Editing a nanobody against HPr

The target is the bacterial phosphocarrier protein HPr: MRCVDLRIVNKLGLHARASSKFIQVARQFRCNIEIGVRDGELVDAKGILNLLTLAAGKGTVLTLRVNGEDEEDALEALKSIIADRFGEAE

The starting nanobody, numbered sequentially rather than by an antibody scheme: EVQLVESGGGLVQPGGSLRLSCAASGSTVSSNVNAWYRQAPGKGRELVAGITRRGSTEYADSVKGRFTISRDNAKNTLYLQMNSLRPEDTAVYYCAFVLFDDDDGYVRRYWGQGTLVTVSS

The two are predicted to dock like this:
């Protein structure tokens, strides 16, 4: 099991397009993936409404928890798309 | 400026149905992600159902097949149709809107005051 804090860096935050990209990546992995605002309750990160209802804007720190056989690959992939602003120019 | 007012809660027997309404002002239902949460006594608030701006819906596993989220853009109202109600559905139900401002990137969440649903024989 791995648990890390990550900062949202794209301008629009976890809006519909960014959340869809996150889900697209997260669903490639079999491990359990959970996400929440720091100090908040963690929710299943493979559900679009769970992500959207986090209301996470730029600068929000999220806790990401991964647990399963492919957890390290999942963590690296999700860290990468967040750092890449979900492919958004800003 | 955004106000959400829930209604339709009440006492119902197991197996019964209720329809909750959330009347919105200050923002349109179609401009937001809309959701219903519930909070049972002594427990945290949990997401029950949600609908995206595009109209895609998702439900908590505990309510799938029994609850339906919908909205009426003309009345600016969000609905939760609750069928086959069980005692464990007893909770205060809240509507919530999440606004993503596409221009400035600011994200806002708004809550209603809640409406009590009691499922008891």
């Amino acid at each position: 099991m791995r648990c890390v804090d990550l900062r949202i860096v794209n301008k629009l935050g976890l809006h519909a397009r960014a959340s869809s990209k996150f889900i697209q990546v997260a669903r490639q992995f079999r491990c359990n993936i959970e996400i929440g605002v720091r100090d908040g309750e963690l929710v299943d990160a493979k559900g679009i409404l769970n992500l959207l209802t986090l209301a996470a804007g730029k600068g929000t720190v999220l806790t990401l928890r991964v647990n399963g056989e492919d957890e390290e690959d999942a963590l690296e992939a999700l860290k990468s798309i967040i750092a890449d602003r979900f492919g958004e120019a800003e | 400026e955004v106000q959400l007012v829930e209604s339709g809660g009440g006492l119902v027997q197991p197996g019964g149905s209720l329809r909750l309404s959330c009347a919105a002002s200050g923002s349109t239902v179609s401009s937001n992600v809309n959701a219903w949460y519930r909070q049972a006594p002594g427990k945290g608030r949990e997401l029950v159902a949600g609908i995206t701006r595009r109209g895609s819906t998702e439900y908590a596993d505990s309510v799938k097949g029994r609850f339906t989220i919908s909205r009426d853009n003309a009345k600016n109202t969000l609905y939760l149709q609750m069928n086959s109600l069980r005692p464990e559905d007893t909770a205060v139900y809240y509507c919530a809107f999440v606004l993503f401002d596409d221009d400035d990137g600011y994200v806002r969440r708004y809550w209603g005051q809640g409406t009590l649903v009691t499922v008891s024989s």

All structures and binding outcomes here are computed predictions, and none comes from an experiment.

What does D103E, in the binder's CDR3 loop, do?

Prediction: The mutant is expected to be a stronger binder. Asp103 only grazes target Lys11, whereas Glu103 makes a backbone hydrogen bond to it. The charge is unchanged, so the longer side chain may help the loop settle beside the lysine. Although binder Leu47 loses its contact with target Asn50, this mutant becomes the baseline, the design on which further edits are made.

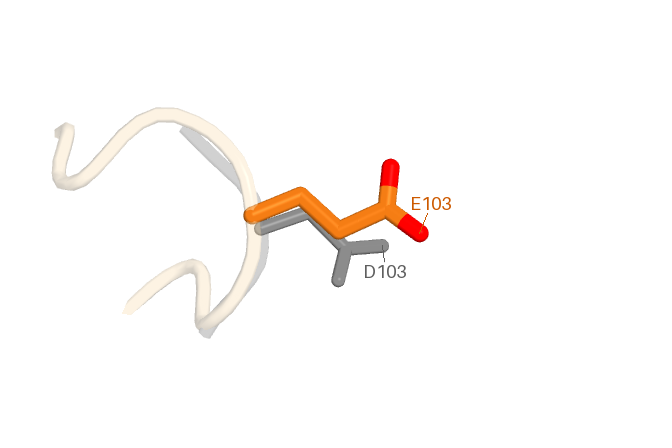
D103E, with the old side chain gray and the new one orange; target residues, blue in close-ups, are too distant to appear here. In every panel, a dashed line is a polar contact in that particular model; a bond that most other predictions lack is treated as absent in the text.

What if G105Y puts an aromatic ring into the same loop?

Prediction: The predicted effect is strongly negative. Gly105 lies lightly against target Lys11 and Leu12, and with tyrosine there the binder has no reliable placement. The ring may not fit, or the loop may need a backbone shape that glycine adopts most easily.

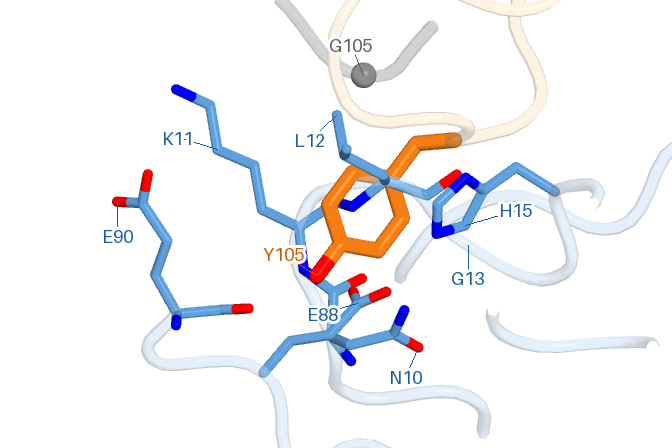
G105Y laid onto the baseline pose, with target residues including Lys11, Leu12, Gly13 and His15.

How does a smaller, polar replacement, G105N, fare?

Prediction: A far weaker binder is expected. The light contact with target Lys11 and Leu12 again gives way to an uncertain pose. Since two quite different side chains both fail, glycine's flexibility or minimal size probably matters, and Gly105 stays.

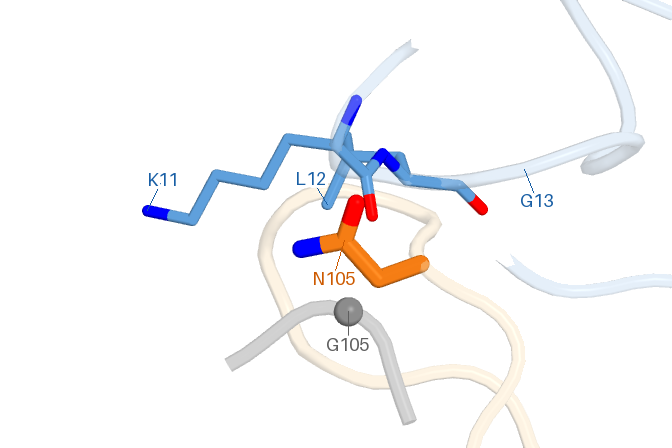
G105N laid onto the baseline pose, beside target Lys11, Leu12 and Gly13.

Does adding a methyl group in CDR2, through S56T, matter?

Prediction: Yes, the predicted effect is positive. Thr56 only brushes target Leu49, as serine does, but binder Leu47 regains its contact with target Asn50 and binder Thr52 now rests against target Leu52. The branched side chain may work indirectly, by steadying CDR2. S56T joins D103E in the baseline.

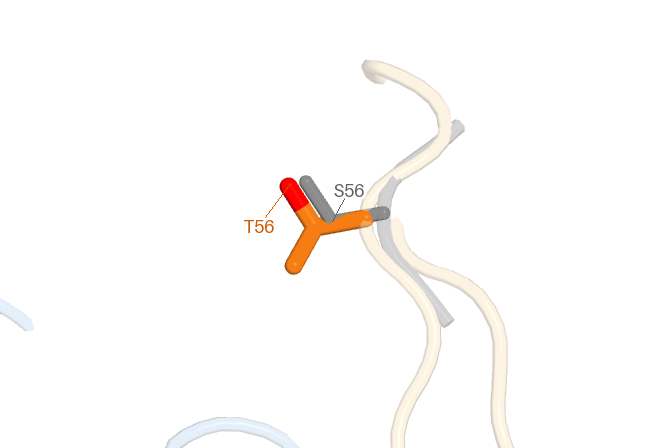
S56T, with no target residue near enough to be drawn.

What happens when T52S in CDR2 is combined with F100H and G105S in CDR3?

Prediction: This mutant is expected to bind far more weakly. In the baseline, Thr52 sits against target Leu49 and Leu52, Phe100 against target Leu14, His15 and Leu52, and Gly105 near target Lys11 and Leu12. The mutant cannot be placed with confidence. Less nonpolar surface against the leucines and loss of the glycine are both plausible causes, which this mutant cannot separate.

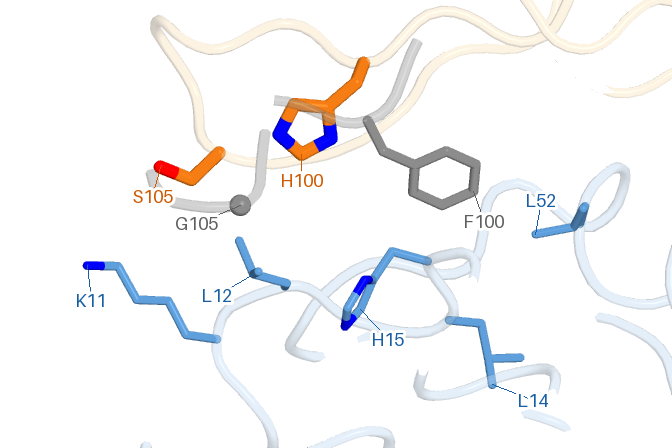
F100H and G105S, with target Lys11, Leu12, Leu14, His15 and Leu52.

What comes of reversing a CDR2 charge with R54E?

Prediction: The predicted effect is large and negative, so the baseline keeps Arg54. Neither arginine nor glutamate holds a steady contact with the target here, but nearby binder Thr52 loses its packing against target Leu52. That suggests a shift in the loop, though the contacts hardly explain so large a drop.

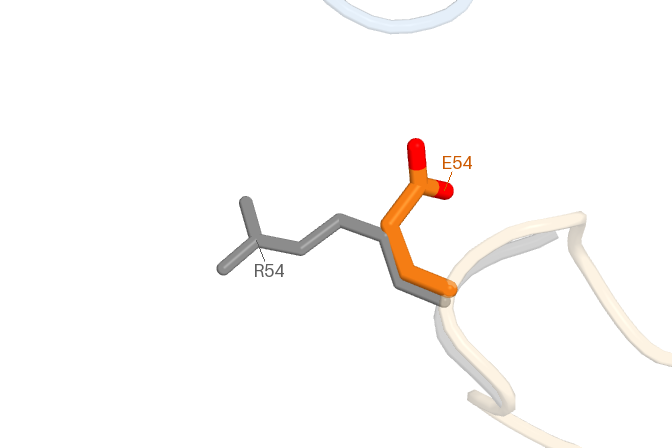
R54E, with no target residue within drawing range.

What does T52S do on its own?

Prediction: It is expected to give a much weaker binder. Serine keeps the hydroxyl of Thr52 but lacks its methyl group, and no dependable pose remains. That methyl probably matters for packing against target Leu49 and Leu52. This edit could account for the earlier triple mutant's result, although that does not clear the other two.

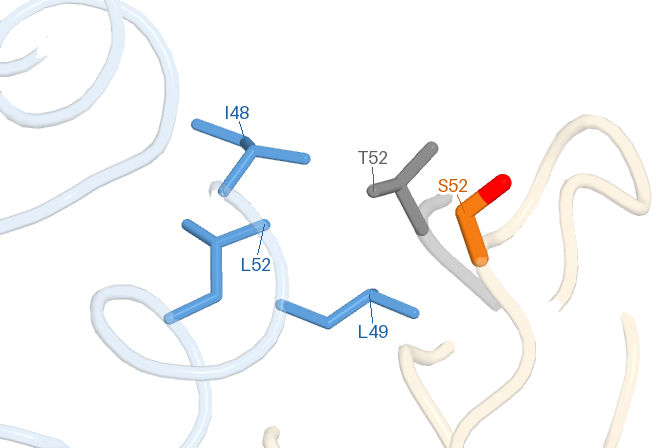
T52S, with target Ile48, Leu49 and Leu52.

How does the binder respond to R109T, near the end of CDR3?

Prediction: The predicted effect is sharply negative. Arg109 hydrogen-bonds to the backbone of target Thr53 and Leu54 and lies against target Ala55, while the mutant has no trustworthy pose. Arginine suits the exposed carbonyls typical of a helix end, and threonine is probably too short to reach them.

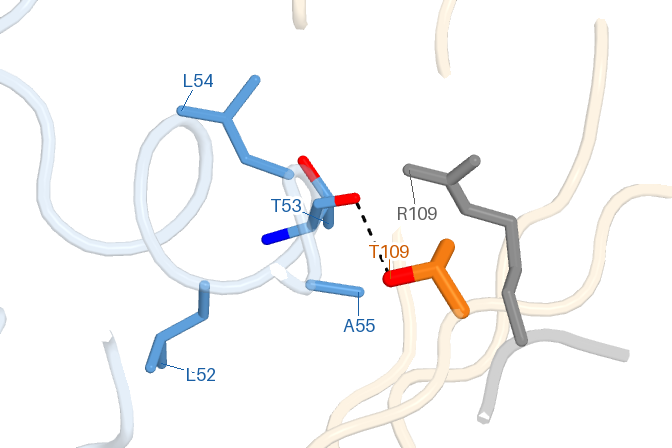
R109T, with target Leu52, Thr53, Leu54 and Ala55.

What if I51V trims a carbon from CDR2?

Prediction: The predicted effect is about neutral. Isoleucine and valine both just skim target Leu49, and both are branched and nonpolar, so the extra carbon seems to contribute little. The baseline retains Ile51.

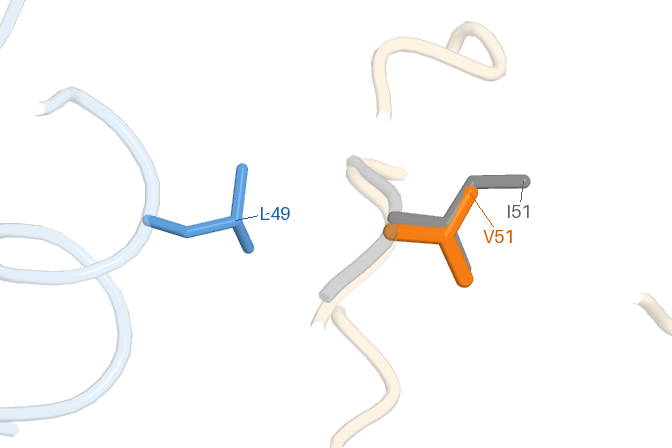
I51V, beside target Leu49.

What do S31R in CDR1, R54E in CDR2 and R108A in CDR3 do together?

Prediction: The mutant is expected to be a stronger binder, and all three edits enter the baseline. Positions 31 and 108 have no lasting target contact before or after, while Glu54 gains a faint one with target Ala16. Because R54E alone is strongly unfavorable, its effect appears to be altered or outweighed by its companions. Redistributed charge may play a part, but the contacts do not explain the gain or single out an edit.

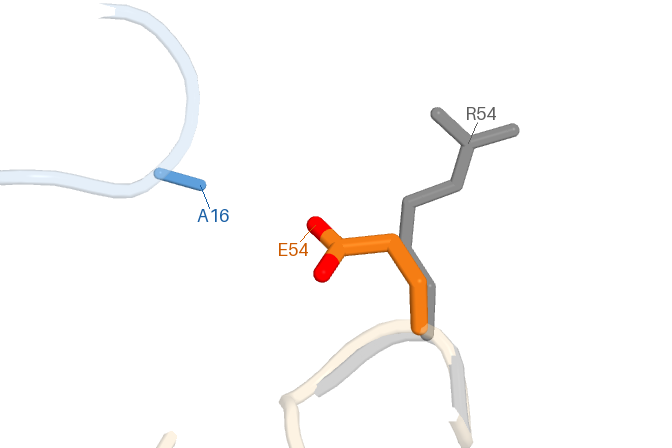
R54E, beside target Ala16.

What about A35H in CDR1 with F100M and D104W in CDR3?

Prediction: The predicted effect is heavily negative. In the baseline, Ala35 grazes target Thr53, Asp104 grazes target Lys11, and Phe100 lies against target Leu14, His15 and Leu52. The mutant finds no convincing pose. Added bulk at 35 or 104, the lost charge or the missing phenyl ring could each be responsible.

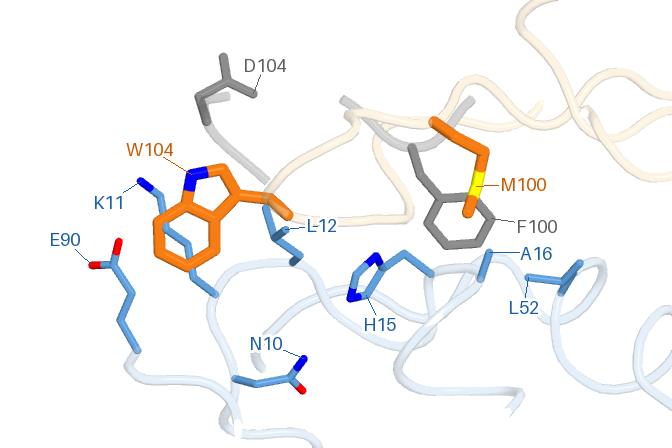
F100M and D104W laid onto the baseline pose, with target residues including Lys11, Leu12, His15 and Leu52.

How do three aromatic edits, T52Y, D102F and D104W, fare?

Prediction: Far weaker binding is expected, and the binder adopts a different pose. Thr52, by now packed against target Ile48, Leu49 and Leu52, becomes a tyrosine that keeps only Leu49. Phe102 loses the aspartate's light contact with target Leu12, and position 104 brushes target Ser20 instead of Lys11. The rings may be too large for the original fit, though no one edit can be blamed.

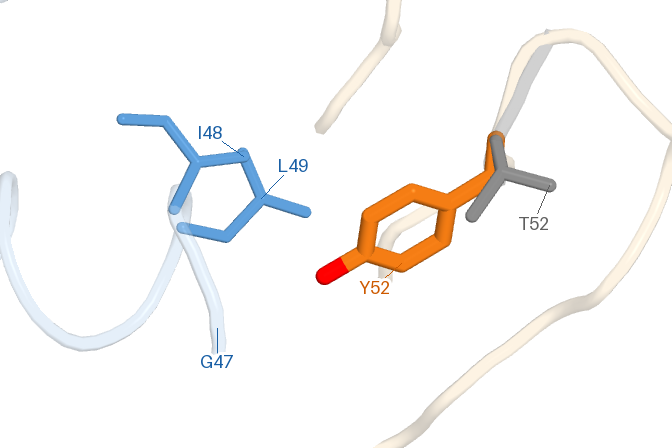
T52Y, with the old binder laid onto the new pose, beside target Gly47, Ile48 and Leu49.

What if E58L places a nonpolar CDR2 side chain beside target Ile48 and Leu49?

Prediction: The predicted effect is strongly negative. Glu58 lies against target Gly47, Ile48 and Leu49 and hydrogen-bonds to the backbone of the latter two. These begin a helix, where free amide NH groups suit a carboxylate. Leucine cannot accept such bonds, which probably explains why the mutant has no reliable pose despite the hydrophobic neighbors.

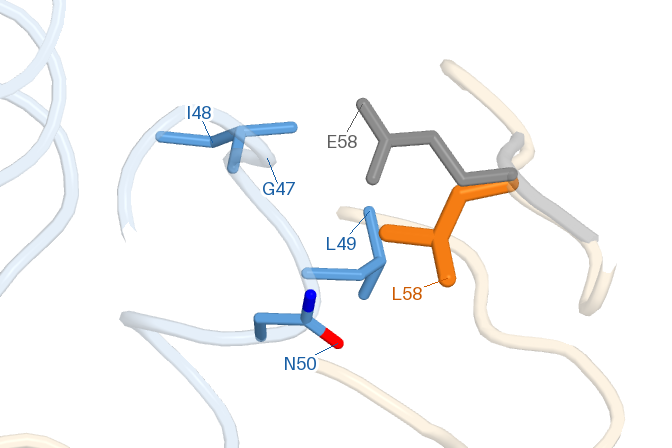
E58L laid onto the baseline pose, with target Gly47, Ile48, Leu49 and Asn50.

Does removing a CDR3 charge through D102S make a difference?

Prediction: Yes, the mutant is expected to be a weaker binder. Serine touches target Leu12 as lightly as aspartate does, so the contacts offer no explanation. The carboxylate may support the loop's shape or contribute a longer-range attraction.

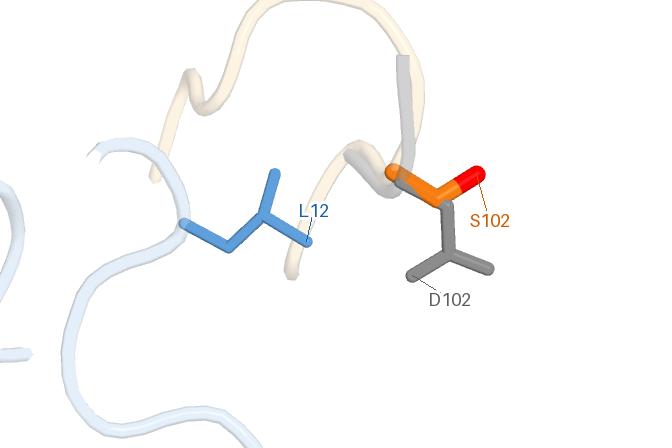
D102S, beside target Leu12.

And if D102G removes that side chain altogether?

Prediction: The predicted effect is negative, this time by a wide margin. Gly102 still skims target Leu12 and also brushes Lys11, so no contact is lost. Glycine may loosen the loop as well as removing the charge. Asp102 stays.

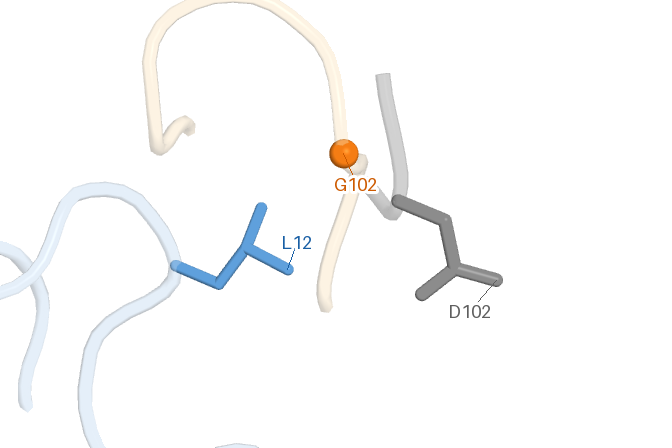
D102G, beside target Leu12.

What follows from the CDR1 reversion R31S, together with L99Y and D104S in CDR3?

Prediction: A much weaker binder is expected. Arg31 and Leu99 have no steady hold on the target and Asp104 only grazes target Lys11, yet the mutant cannot be confidently placed. Such sparse contacts do not explain the loss, which might reflect altered loop shape or charge.

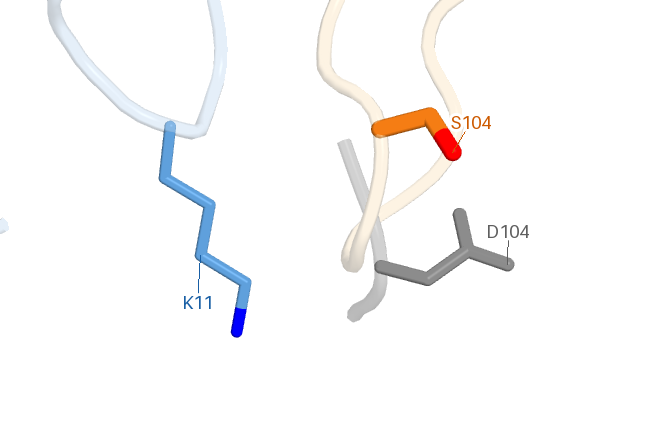
D104S laid onto the baseline pose, beside target Lys11.

The best design overall carries S31R, R54E, S56T, D103E and R108A, and is expected to be a far stronger binder than the starting nanobody: EVQLVESGGGLVQPGGSLRLSCAASGSTVSRNVNAWYRQAPGKGRELVAGITREGTTEYADSVKGRFTISRDNAKNTLYLQMNSLRPEDTAVYYCAFVLFDDEDGYVARYWGQGTLVTVSS

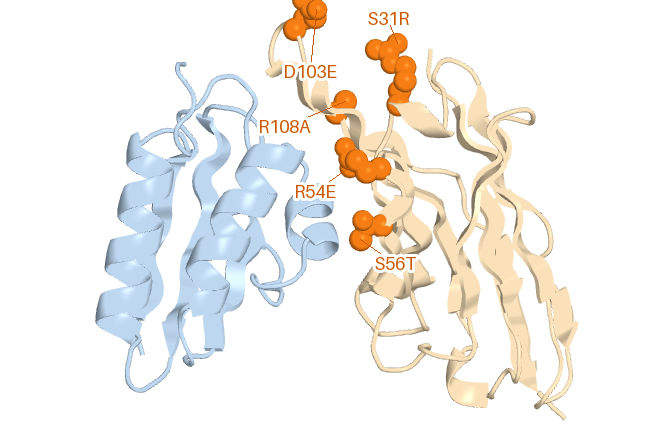
The whole final complex, with the target pale blue, the binder pale orange and the side chains that differ from the start as orange spheres.

What, then, does this target want from a binder?

The predictions favor close nonpolar packing around the target helix from Ile48 to Leu54. In the confidently modelled final interface, binder Thr52 meets target Ile48, Leu49 and Leu52, with binder Leu47 also on Leu49 and binder Val33 on Leu52. The ring of Phe100 spans target Leu14, His15 and Leu52, while binder Val98 and Val107 cover target Ala55.

They also favor polar anchors at both ends of that helix: the carboxylate of binder Glu58 at its start and the long donor side chain of binder Arg109 at its end. Binder Tyr37 adds a hydrogen bond to target Thr53, and Glu103 a backbone hydrogen bond to target Lys11.

In the binder, the predictions argue against shrinking Thr52, making position 58 nonpolar, shortening Arg109, or replacing Gly105 or Asp102, however light the contacts of those last two look. Combinations that add aromatic bulk or replace Phe100 also fare poorly. The predicted gains come from the margins of the interface, through the conservative D103E and S56T and the combined S31R, R54E and R108A, with the central contacts left in place.